# Side-chain replacements in a minibinder against RusA

A protein surface that mixes aromatic, aliphatic and charged side chains poses a double problem: a binder must cover the nonpolar groups while leaving each charge either a partner or access to water. The target here, the Holliday junction resolvase RusA from Carboxydocella, offered such a surface on a helix and its neighboring loops.

Target sequence: MSCGKEVFEFVVPGRPVPAVRMTQRGKFVKERAQQYLAYKEAVAWYAVRAGVRRINGPVAVEIIIHLADKKAGDWDNYGKAITDALNKVAYKDDRQIVDGRVIKRLCDKGEERAEVRIWKVEEVEQCG

Starting minibinder, 69 residues: EDEEFRSMVRAWALIQGPEGAERLRRFIRREPRRARRLLRRFAAEMDRASPRQRSAIVRRFRRRLAEEQ

The two are predicted to dock like this:
């Protein structure tokens, strides 16, 4: 990187939790909401601990979701959980994300995690 | 020199809110070595915990800090 571009990287250990809709449907909805909120709190903790700071302007995000099973499903909901958690952490609003990539990978049990990379989007030019 | 400690303080402030951040700041001023040990223990417990255990860890350490003042 000849232009001094800063890339923030961090890992959230443990099985990733997908985003859920906040609807009122008894204790099952409450329990899943609590799990989701706790996961977002953990994402924020690991991001800030790793030195993530707010980026002004357009942002790119790459998220690798490691799961120990081949559950089909809502890959975007795993990404949504993390991008929501980074509001007011890596950016003011996730609408700043103009380039987002979510990749699901199979892993061994005990190796479940999310790997996150975040950087500012700039024009592709060589710096002198 | 304590960039890791400063990062942990910022992360704590984020997840505990303004009251938790203020309690931590007061504790750091009074007993900086004990505050540093508390945060390192918290981080170690978070790293070892399953995702299900994390909320309980956060609540326990919030309570511990409140008992310091």
């Amino acid at each position: 990187m000849s232009c001094g571009k800063e890339v923030f990287e961090f890992v959230v250990p443990g099985r990733p939790v997908p985003a859920v809709r906040m609807t009122q449907r008894g204790k099952f909805v409450k329990e899943r909401a609590q799990q989701y909120l706790a996961y977002k709190e953990a994402v924020a903790w690991y991001a800030v601990r790793a030195g993530v700071r707010r980026i002004n302007g357009p942002v790119a995000v790459e998220i690798i979701i490691h799961l120990a099973d081949k559950k089909a499903g809502d890959w975007d909901n795993y990404g949504k959980a993390i991008t929501d958690a980074l509001n007011k952490v890596a950016y003011k609003d996730d609408r700043q994300i103009v380039d987002g990539r979510v990749i699901k990978r199979l892993c061994d049990k005990g190796e479940e995690r999310a790997e996150v990379r975040i950087w500012k989007v700039e024009e592709v030019e060589q710096c002198g | 020199e304590d960039e890791e400690f400063r990062s942990m303080v910022r992360a704590w402030a984020l997840i505990q809110g303004p009251e938790g951040a203020e309690r931590l700041r007061r504790f750091i001023r009074r007993e900086p070595r004990r505050a540093r040990r508390l945060l390192r223990r918290f981080a170690a417990e978070m790293d070892r915990a399953s995702p299900r255990q994390r909320s309980a860890i956060v609540r326990r350490f919030r309570r511990r800090l409140a008992e310091e003042q």

All structures and binding outcomes below were computational estimates, and none was measured.

In the starting model, binder helices 1, 3 and 4 met the target helix carrying E41, W45, Y46, V48 and R49. Each mutant was made from the running best, initially this starting design, and compared with it.

## S7I

Replacing binder S7, in helix 1, with isoleucine gave a predicted loss. Serine had rested against target R49, and isoleucine reached V48 as well. New contacts formed elsewhere, but binder L14 left target A44 and binder I15 left target W45, so the added bulk may have disturbed packing farther along the helix.

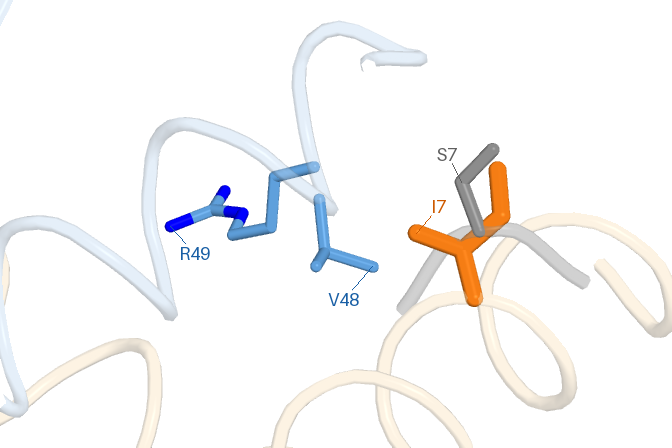
Binder S7I beside target V48 and R49, with the old side chain in gray, the new one in orange and target residues in blue. The close-ups each come from a single predicted structure, whose polar contacts are dashed; the text counts only contacts that most of the models share.

## D47W

With D47W in binder helix 3, computed binding went down sharply. Aspartate had made a hydrogen bond to target Y46 and a salt bridge with target R49. The mutant could not be placed reliably on the target, but a bulky, uncharged indole was plausibly a poor substitute for that carboxylate.

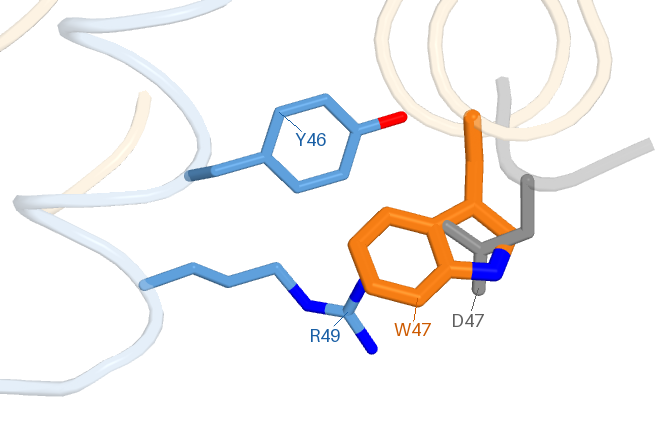
Binder D47W with target Y46 and R49.

## R10Q and D47I

Together, the binder replacements R10Q and D47I were computed to be strongly unfavorable. R10, in helix 1, had lain against target R53 despite their like charges, while D47 had paired with target R49. No dependable bound arrangement emerged. Isoleucine cannot form a salt bridge, although its effect could not be separated from the glutamine's.

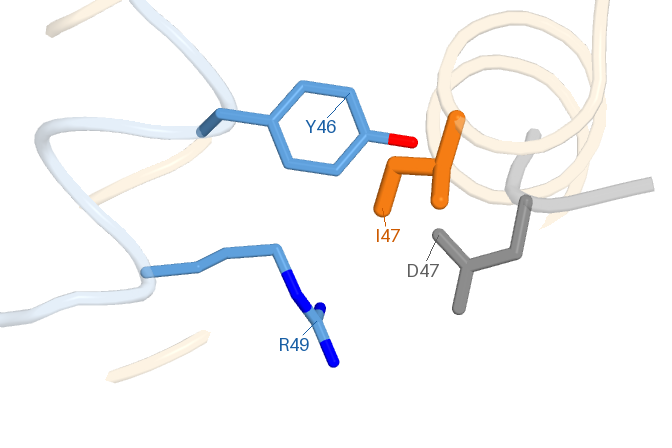
Binder D47I with target Y46 and R49.

## S7W

Computed binding went down when binder S7 became tryptophan. The ring kept the contact with target R49 and added W45. Meanwhile, binder D47 switched its hydrogen bond from target Y46 to W45, and binder L14 again lost target A44. As with isoleucine, better local coverage seemed to come at a cost to other positions.

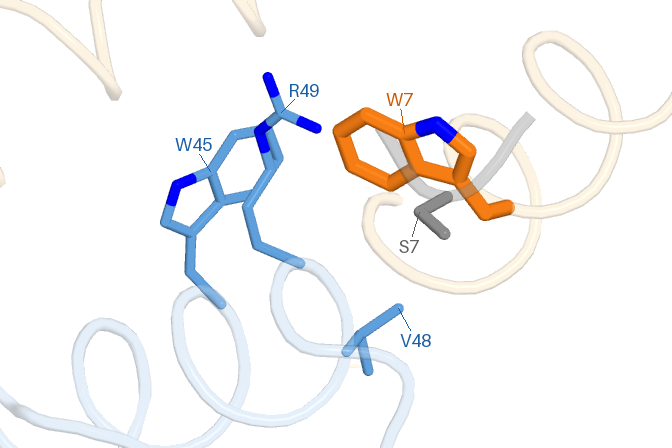
Binder S7W near target W45, V48 and R49.

## R10Y

The binder replacement R10Y produced a large predicted loss. Tyrosine lay on target V48 instead of R53, removing a close approach of positive charges, but binder L14 and I15 lost their respective contacts with target A44 and W45. Arginine's long, flexible chain may have helped seat helix 1 enough to outweigh any repulsion.

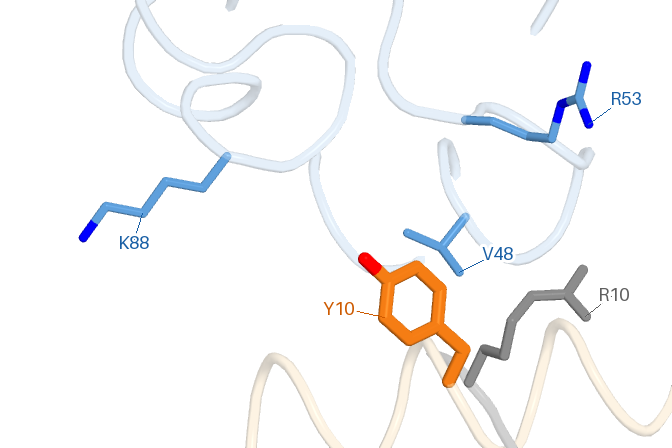
Binder R10Y with target V48, R53 and K88.

## R54N

In binder helix 4, R54N was computed to be highly unfavorable. Arginine had hydrogen-bonded to the backbone of target P13 and leaned on target A42. Asparagine was perhaps too short to do the same, but the mutant's placement was too uncertain to confirm this.

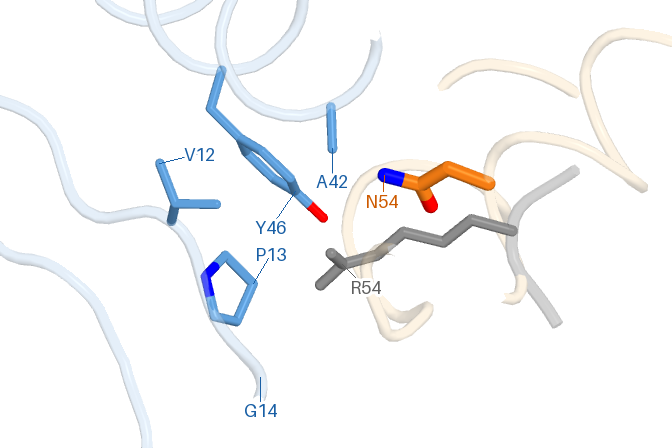
Binder R54N with target V12, P13, G14, A42 and Y46.

## I15T, F42A, D47E and R54A

Combining I15T, F42A, D47E and R54A in the binder left computed binding about the same. Threonine kept target W45 but lost E41, and alanine at binder position 42 gave up phenylalanine's contact with W45. Binder E47 and A54 only grazed target W45 and A42, respectively, without the former polar bonds.

New interactions from helix 1 may have compensated: binder E4 formed a salt bridge and S7 a hydrogen bond with target R49, while binder W12 met target W45. Binder R54 was thus dispensable in at least one setting. The starting design remained the running best.

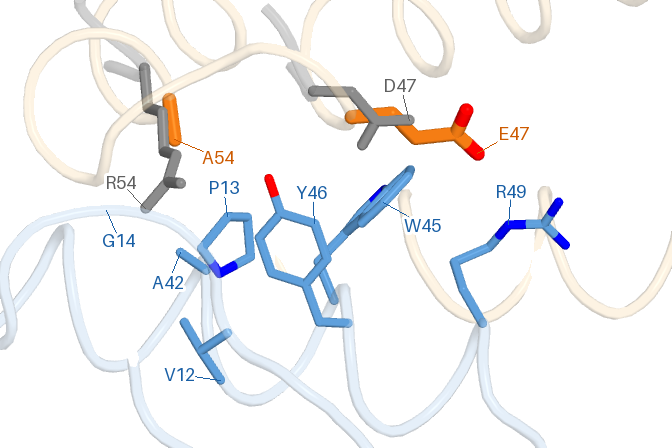
Binder R54A and D47E with target residues including P13, A42, W45, Y46 and R49.

## R10W

Tryptophan in place of binder R10 drove computed binding far down. Like tyrosine, it exchanged target R53 for V48, and binder L14 came away from target A44. Binder M46 also shifted from target W45 to A42. Both aromatic replacements suggested that a rigid ring fitted poorly at this position.

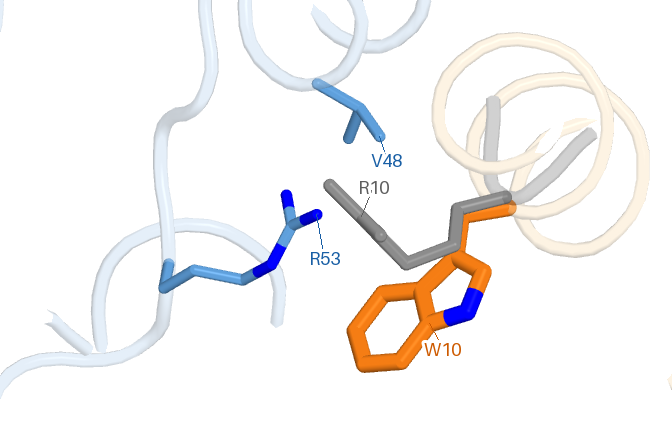
Binder R10W beside target V48 and R53.

## S7I and M46Y

Pairing S7I with M46Y in the binder yielded a predicted gain. I7 lay against target R49, as serine had. In helix 3, the new tyrosine retained methionine's packing against target W45 and hydrogen-bonded to target E41, while the backbone hydrogen bond to target Y46 disappeared. Binder R54 moved from target P13 and A42 to target Y46.

Because S7I alone had been unfavorable, the benefit was attributable to M46Y, by itself or in cooperation with I7. Tyrosine offers a ring for packing and a hydroxyl for a carboxylate, which probably suited this mixed surface. Both replacements entered the running best.

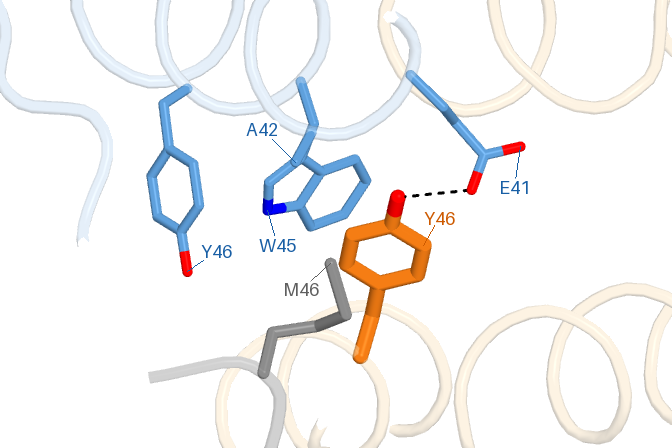
Binder M46Y among target E41, A42, W45 and Y46.

## D47E

A large predicted gain followed from binder D47E. Glutamate preserved aspartate's hydrogen bond to target W45 and salt bridge with R49, and it also packed against target W45 and Y46. Its extra methylene apparently let it lie along the rings while still delivering its charge. Elsewhere, binder W12 gained contact with target W45 as binder F42 lost it.

The same replacement had hardly engaged the target in the earlier four-replacement mutant, so its value probably depended on its neighbors. E47 was carried forward with I7 and Y46.

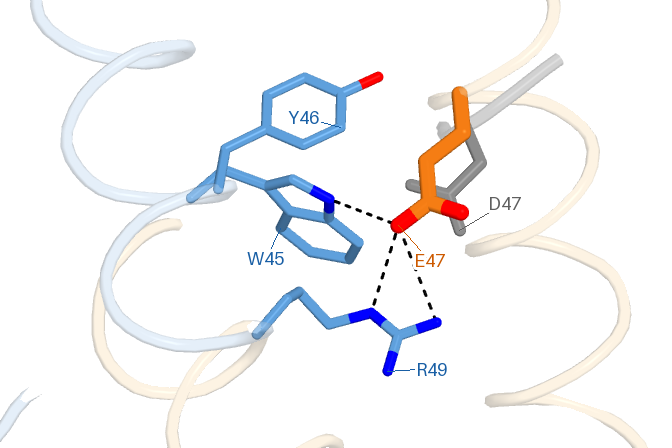
Binder D47E with target W45, Y46 and R49.

## I15Y

Computed binding fell steeply with I15Y in binder helix 1. Tyrosine kept isoleucine's contacts with target E41 and W45 and added a hydrogen bond to the E41 backbone. However, binder Y46 lost its bond to E41, binder E47 its packing against W45, and binder L14 its contact with target V89. The larger ring may have crowded an already occupied region.

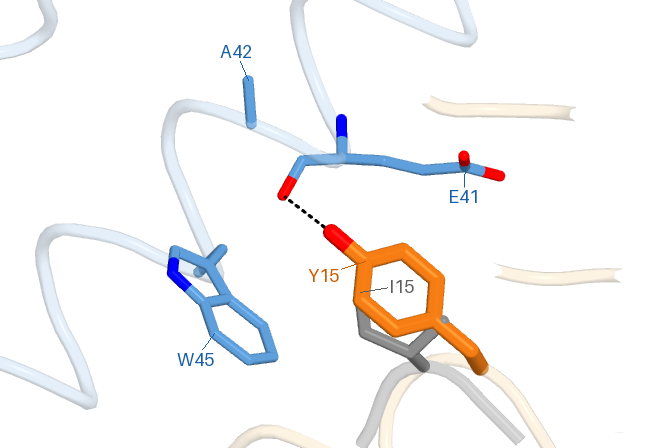
Binder I15Y near target E41, A42 and W45.

## A11G and I15V

The binder pair A11G and I15V was computed to be unfavorable. A11, in helix 1, had nestled among target W45, V48 and R49, whereas glycine only brushed W45 and V48. Valine still reached target E41 and W45. Both replacements removed nonpolar surface, and glycine tends to destabilize helices, so either could have contributed.

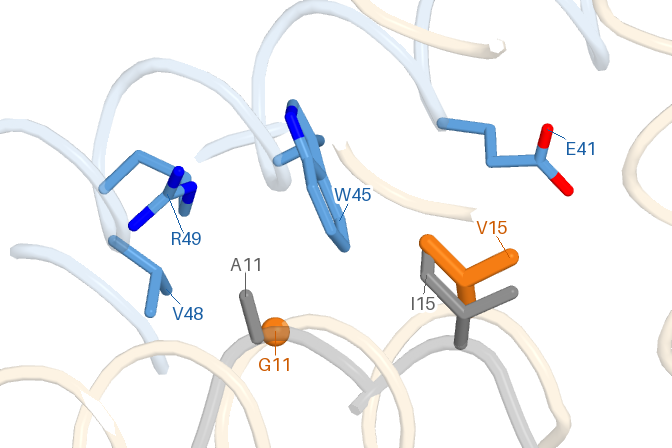
Binder A11G and I15V with target E41, W45, V48 and R49.

## R40E

Reversing a charge in binder helix 3 with R40E made no appreciable difference to computed binding. Neither side chain had a persistent contact with the target, which probably explained the indifference. The replacement was not kept.

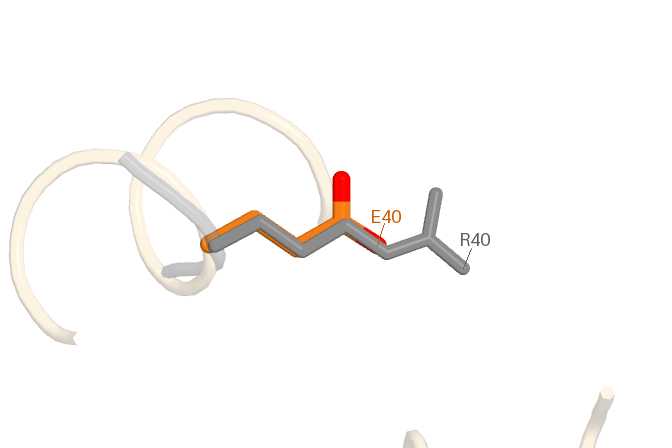
Binder R40E, with no target residue near enough to be drawn.

## M8E, R10L, I15H and E47I

The binder mutant carrying M8E, R10L, I15H and E47I suffered a large predicted loss. In the running best, M8 had only skimmed target R49, but R10 had touched target V48 and R53 and hydrogen-bonded to the V52 backbone. Binder I15 had covered target E41 and W45, and binder E47 had paired with R49. Removing the polar groups at positions 10 and 47 was a plausible cause, though the mutant gave no trustworthy complex and no replacement was isolated.

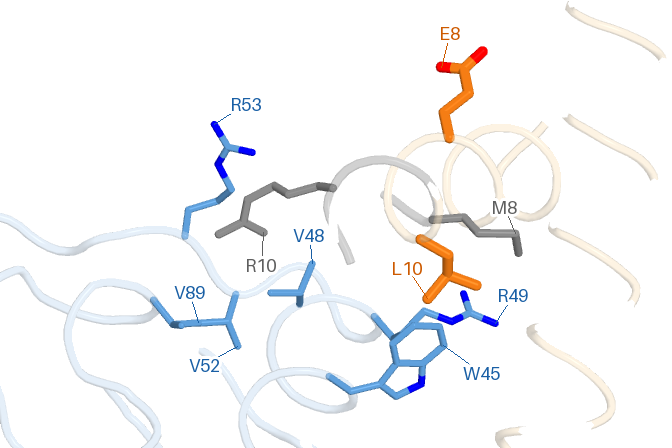
Binder R10L and M8E, laid onto the earlier design's pose, with target W45, V48, R49, V52, R53 and V89.

## A11G and V58K

Computed binding went down with binder A11G and V58K. In helix 4, valine had scarcely reached target E41, while lysine packed against it and formed a salt bridge. Glycine again loosened the contacts at position 11, and binder L14 lost target V89. An exposed salt bridge often yields little once lost hydration is paid for, so it may not have offset the reduced packing.

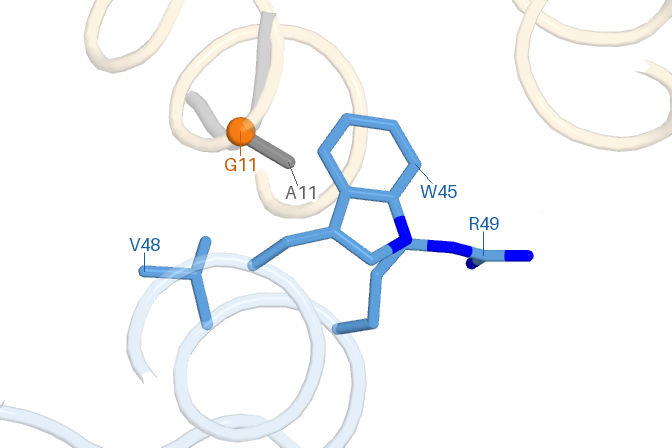
Binder A11G facing target W45, V48 and R49.

## I7W

Binder I7W was computed to be roughly neutral. Isoleucine had touched target R49, and tryptophan spread across W45 and V48 too. In exchange, binder A11 lost target R49, binder L14 lost target A44, and binder Y46 lost its hydrogen bond to target E41. These changes seemingly canceled out, and the running best kept I7.

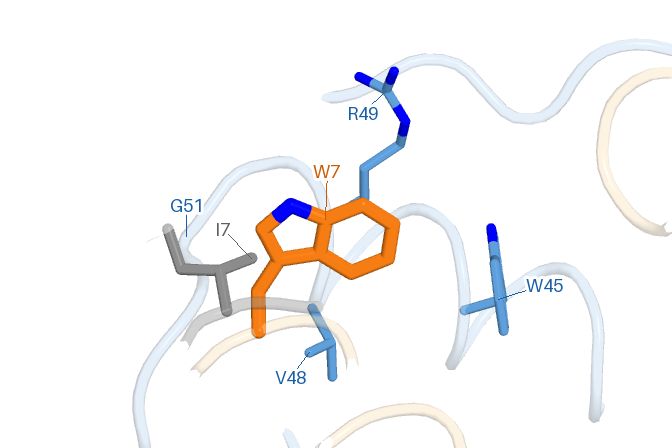
Binder I7W with target W45, V48, R49 and G51.

## R10W and Y46H

Introducing R10W and Y46H into the binder caused a large predicted loss. Arginine had bonded to the backbone of target V52, and tyrosine had engaged target E41 and W45. The new contacts could not be established with confidence. The result agreed with the earlier R10W mutant, leaving histidine's share unknown.

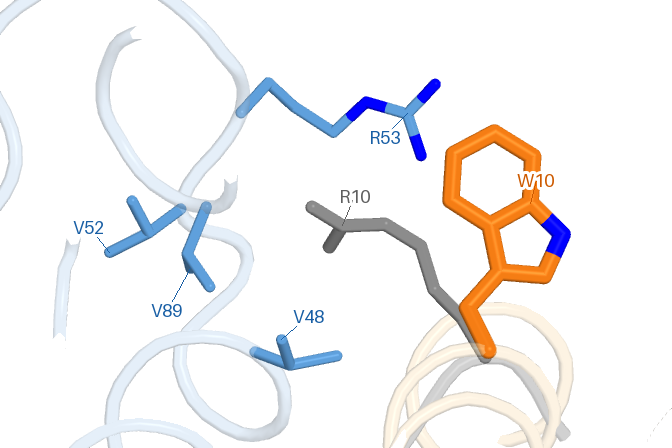
Binder R10W, laid onto the earlier design's pose, with target V48, V52, R53 and V89.

## M8L, A11G, L14V and L38F

The binder combination M8L, A11G, L14V and L38F was computed to be favorable and became the running best. L8 settled against target W45 and R49, where methionine had only skimmed R49. V14 kept target A44 and traded V89 for V48. G11 made only glancing contacts, and position 38, in helix 3, had no lasting target contact before or after.

Elsewhere, binder I7 reached target V48, binder R10 bonded to the backbone of target V89, and binder F42 returned to target W45 as binder W12 left it. Binder Y46 lost its bond to target E41. Helix 1 may have reseated in a way that accommodated glycine, but no single replacement could be credited.

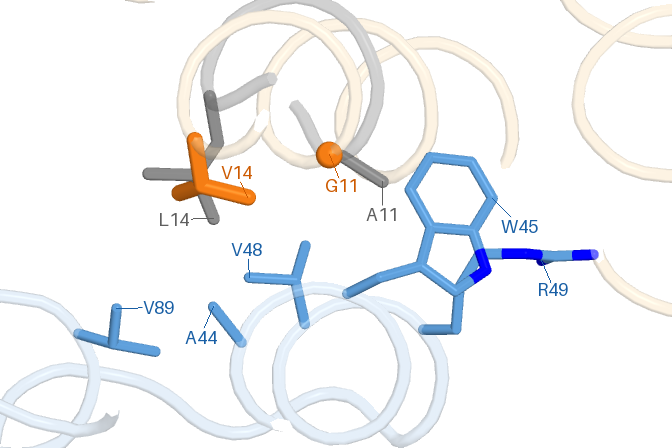
Binder L14V and A11G with target A44, W45, V48, R49 and V89.

## The final design

The best design overall carried S7I, M8L, A11G, L14V, L38F, M46Y and D47E. It showed a large predicted gain over the start, and its interface was modeled with confidence.

Final sequence: EDEEFRILVRGWAVIQGPEGAERLRRFIRREPRRARRFLRRFAAEYERASPRQRSAIVRRFRRRLAEEQ

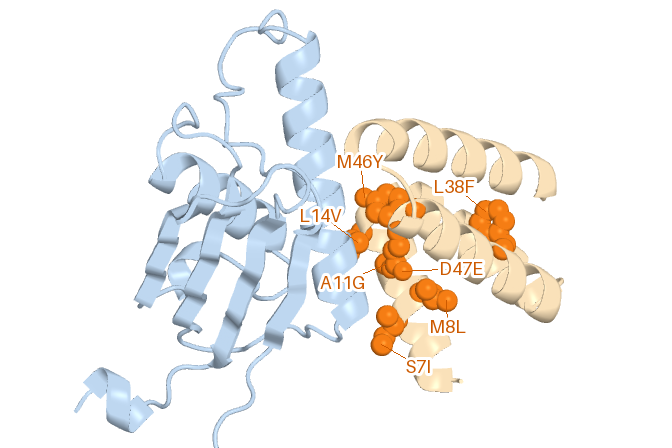
The whole final complex, with the target in pale blue, the binder in pale orange and side chains that differ from the start as orange spheres.

## What this target wanted from a binder

The predictions favored nonpolar packing around target W45, supplied by binder L8, I15, F42, A43 and Y46, with binder I7 and V14 extending the cover to target V48. Tyrosine was preferred to methionine at binder position 46, although its hydrogen bond did not survive in the final model.

The clearest preference was for glutamate at binder position 47, where it could lie against target W45 and Y46 while pairing with R49. Binder position 10 favored arginine, which ultimately bonded to the backbones of target V52 and V89. Arginine at binder position 54 reached the backbone of target P13 and fared far better than asparagine, though alanine was tolerated in one combination.

The predictions argued against aromatic rings at binder position 10, tyrosine at 15 and uncharged bulk at 47. Larger side chains at 7 and glycine at 11 depended on context. Above all, they discouraged adding a contact at the expense of the packing already around it.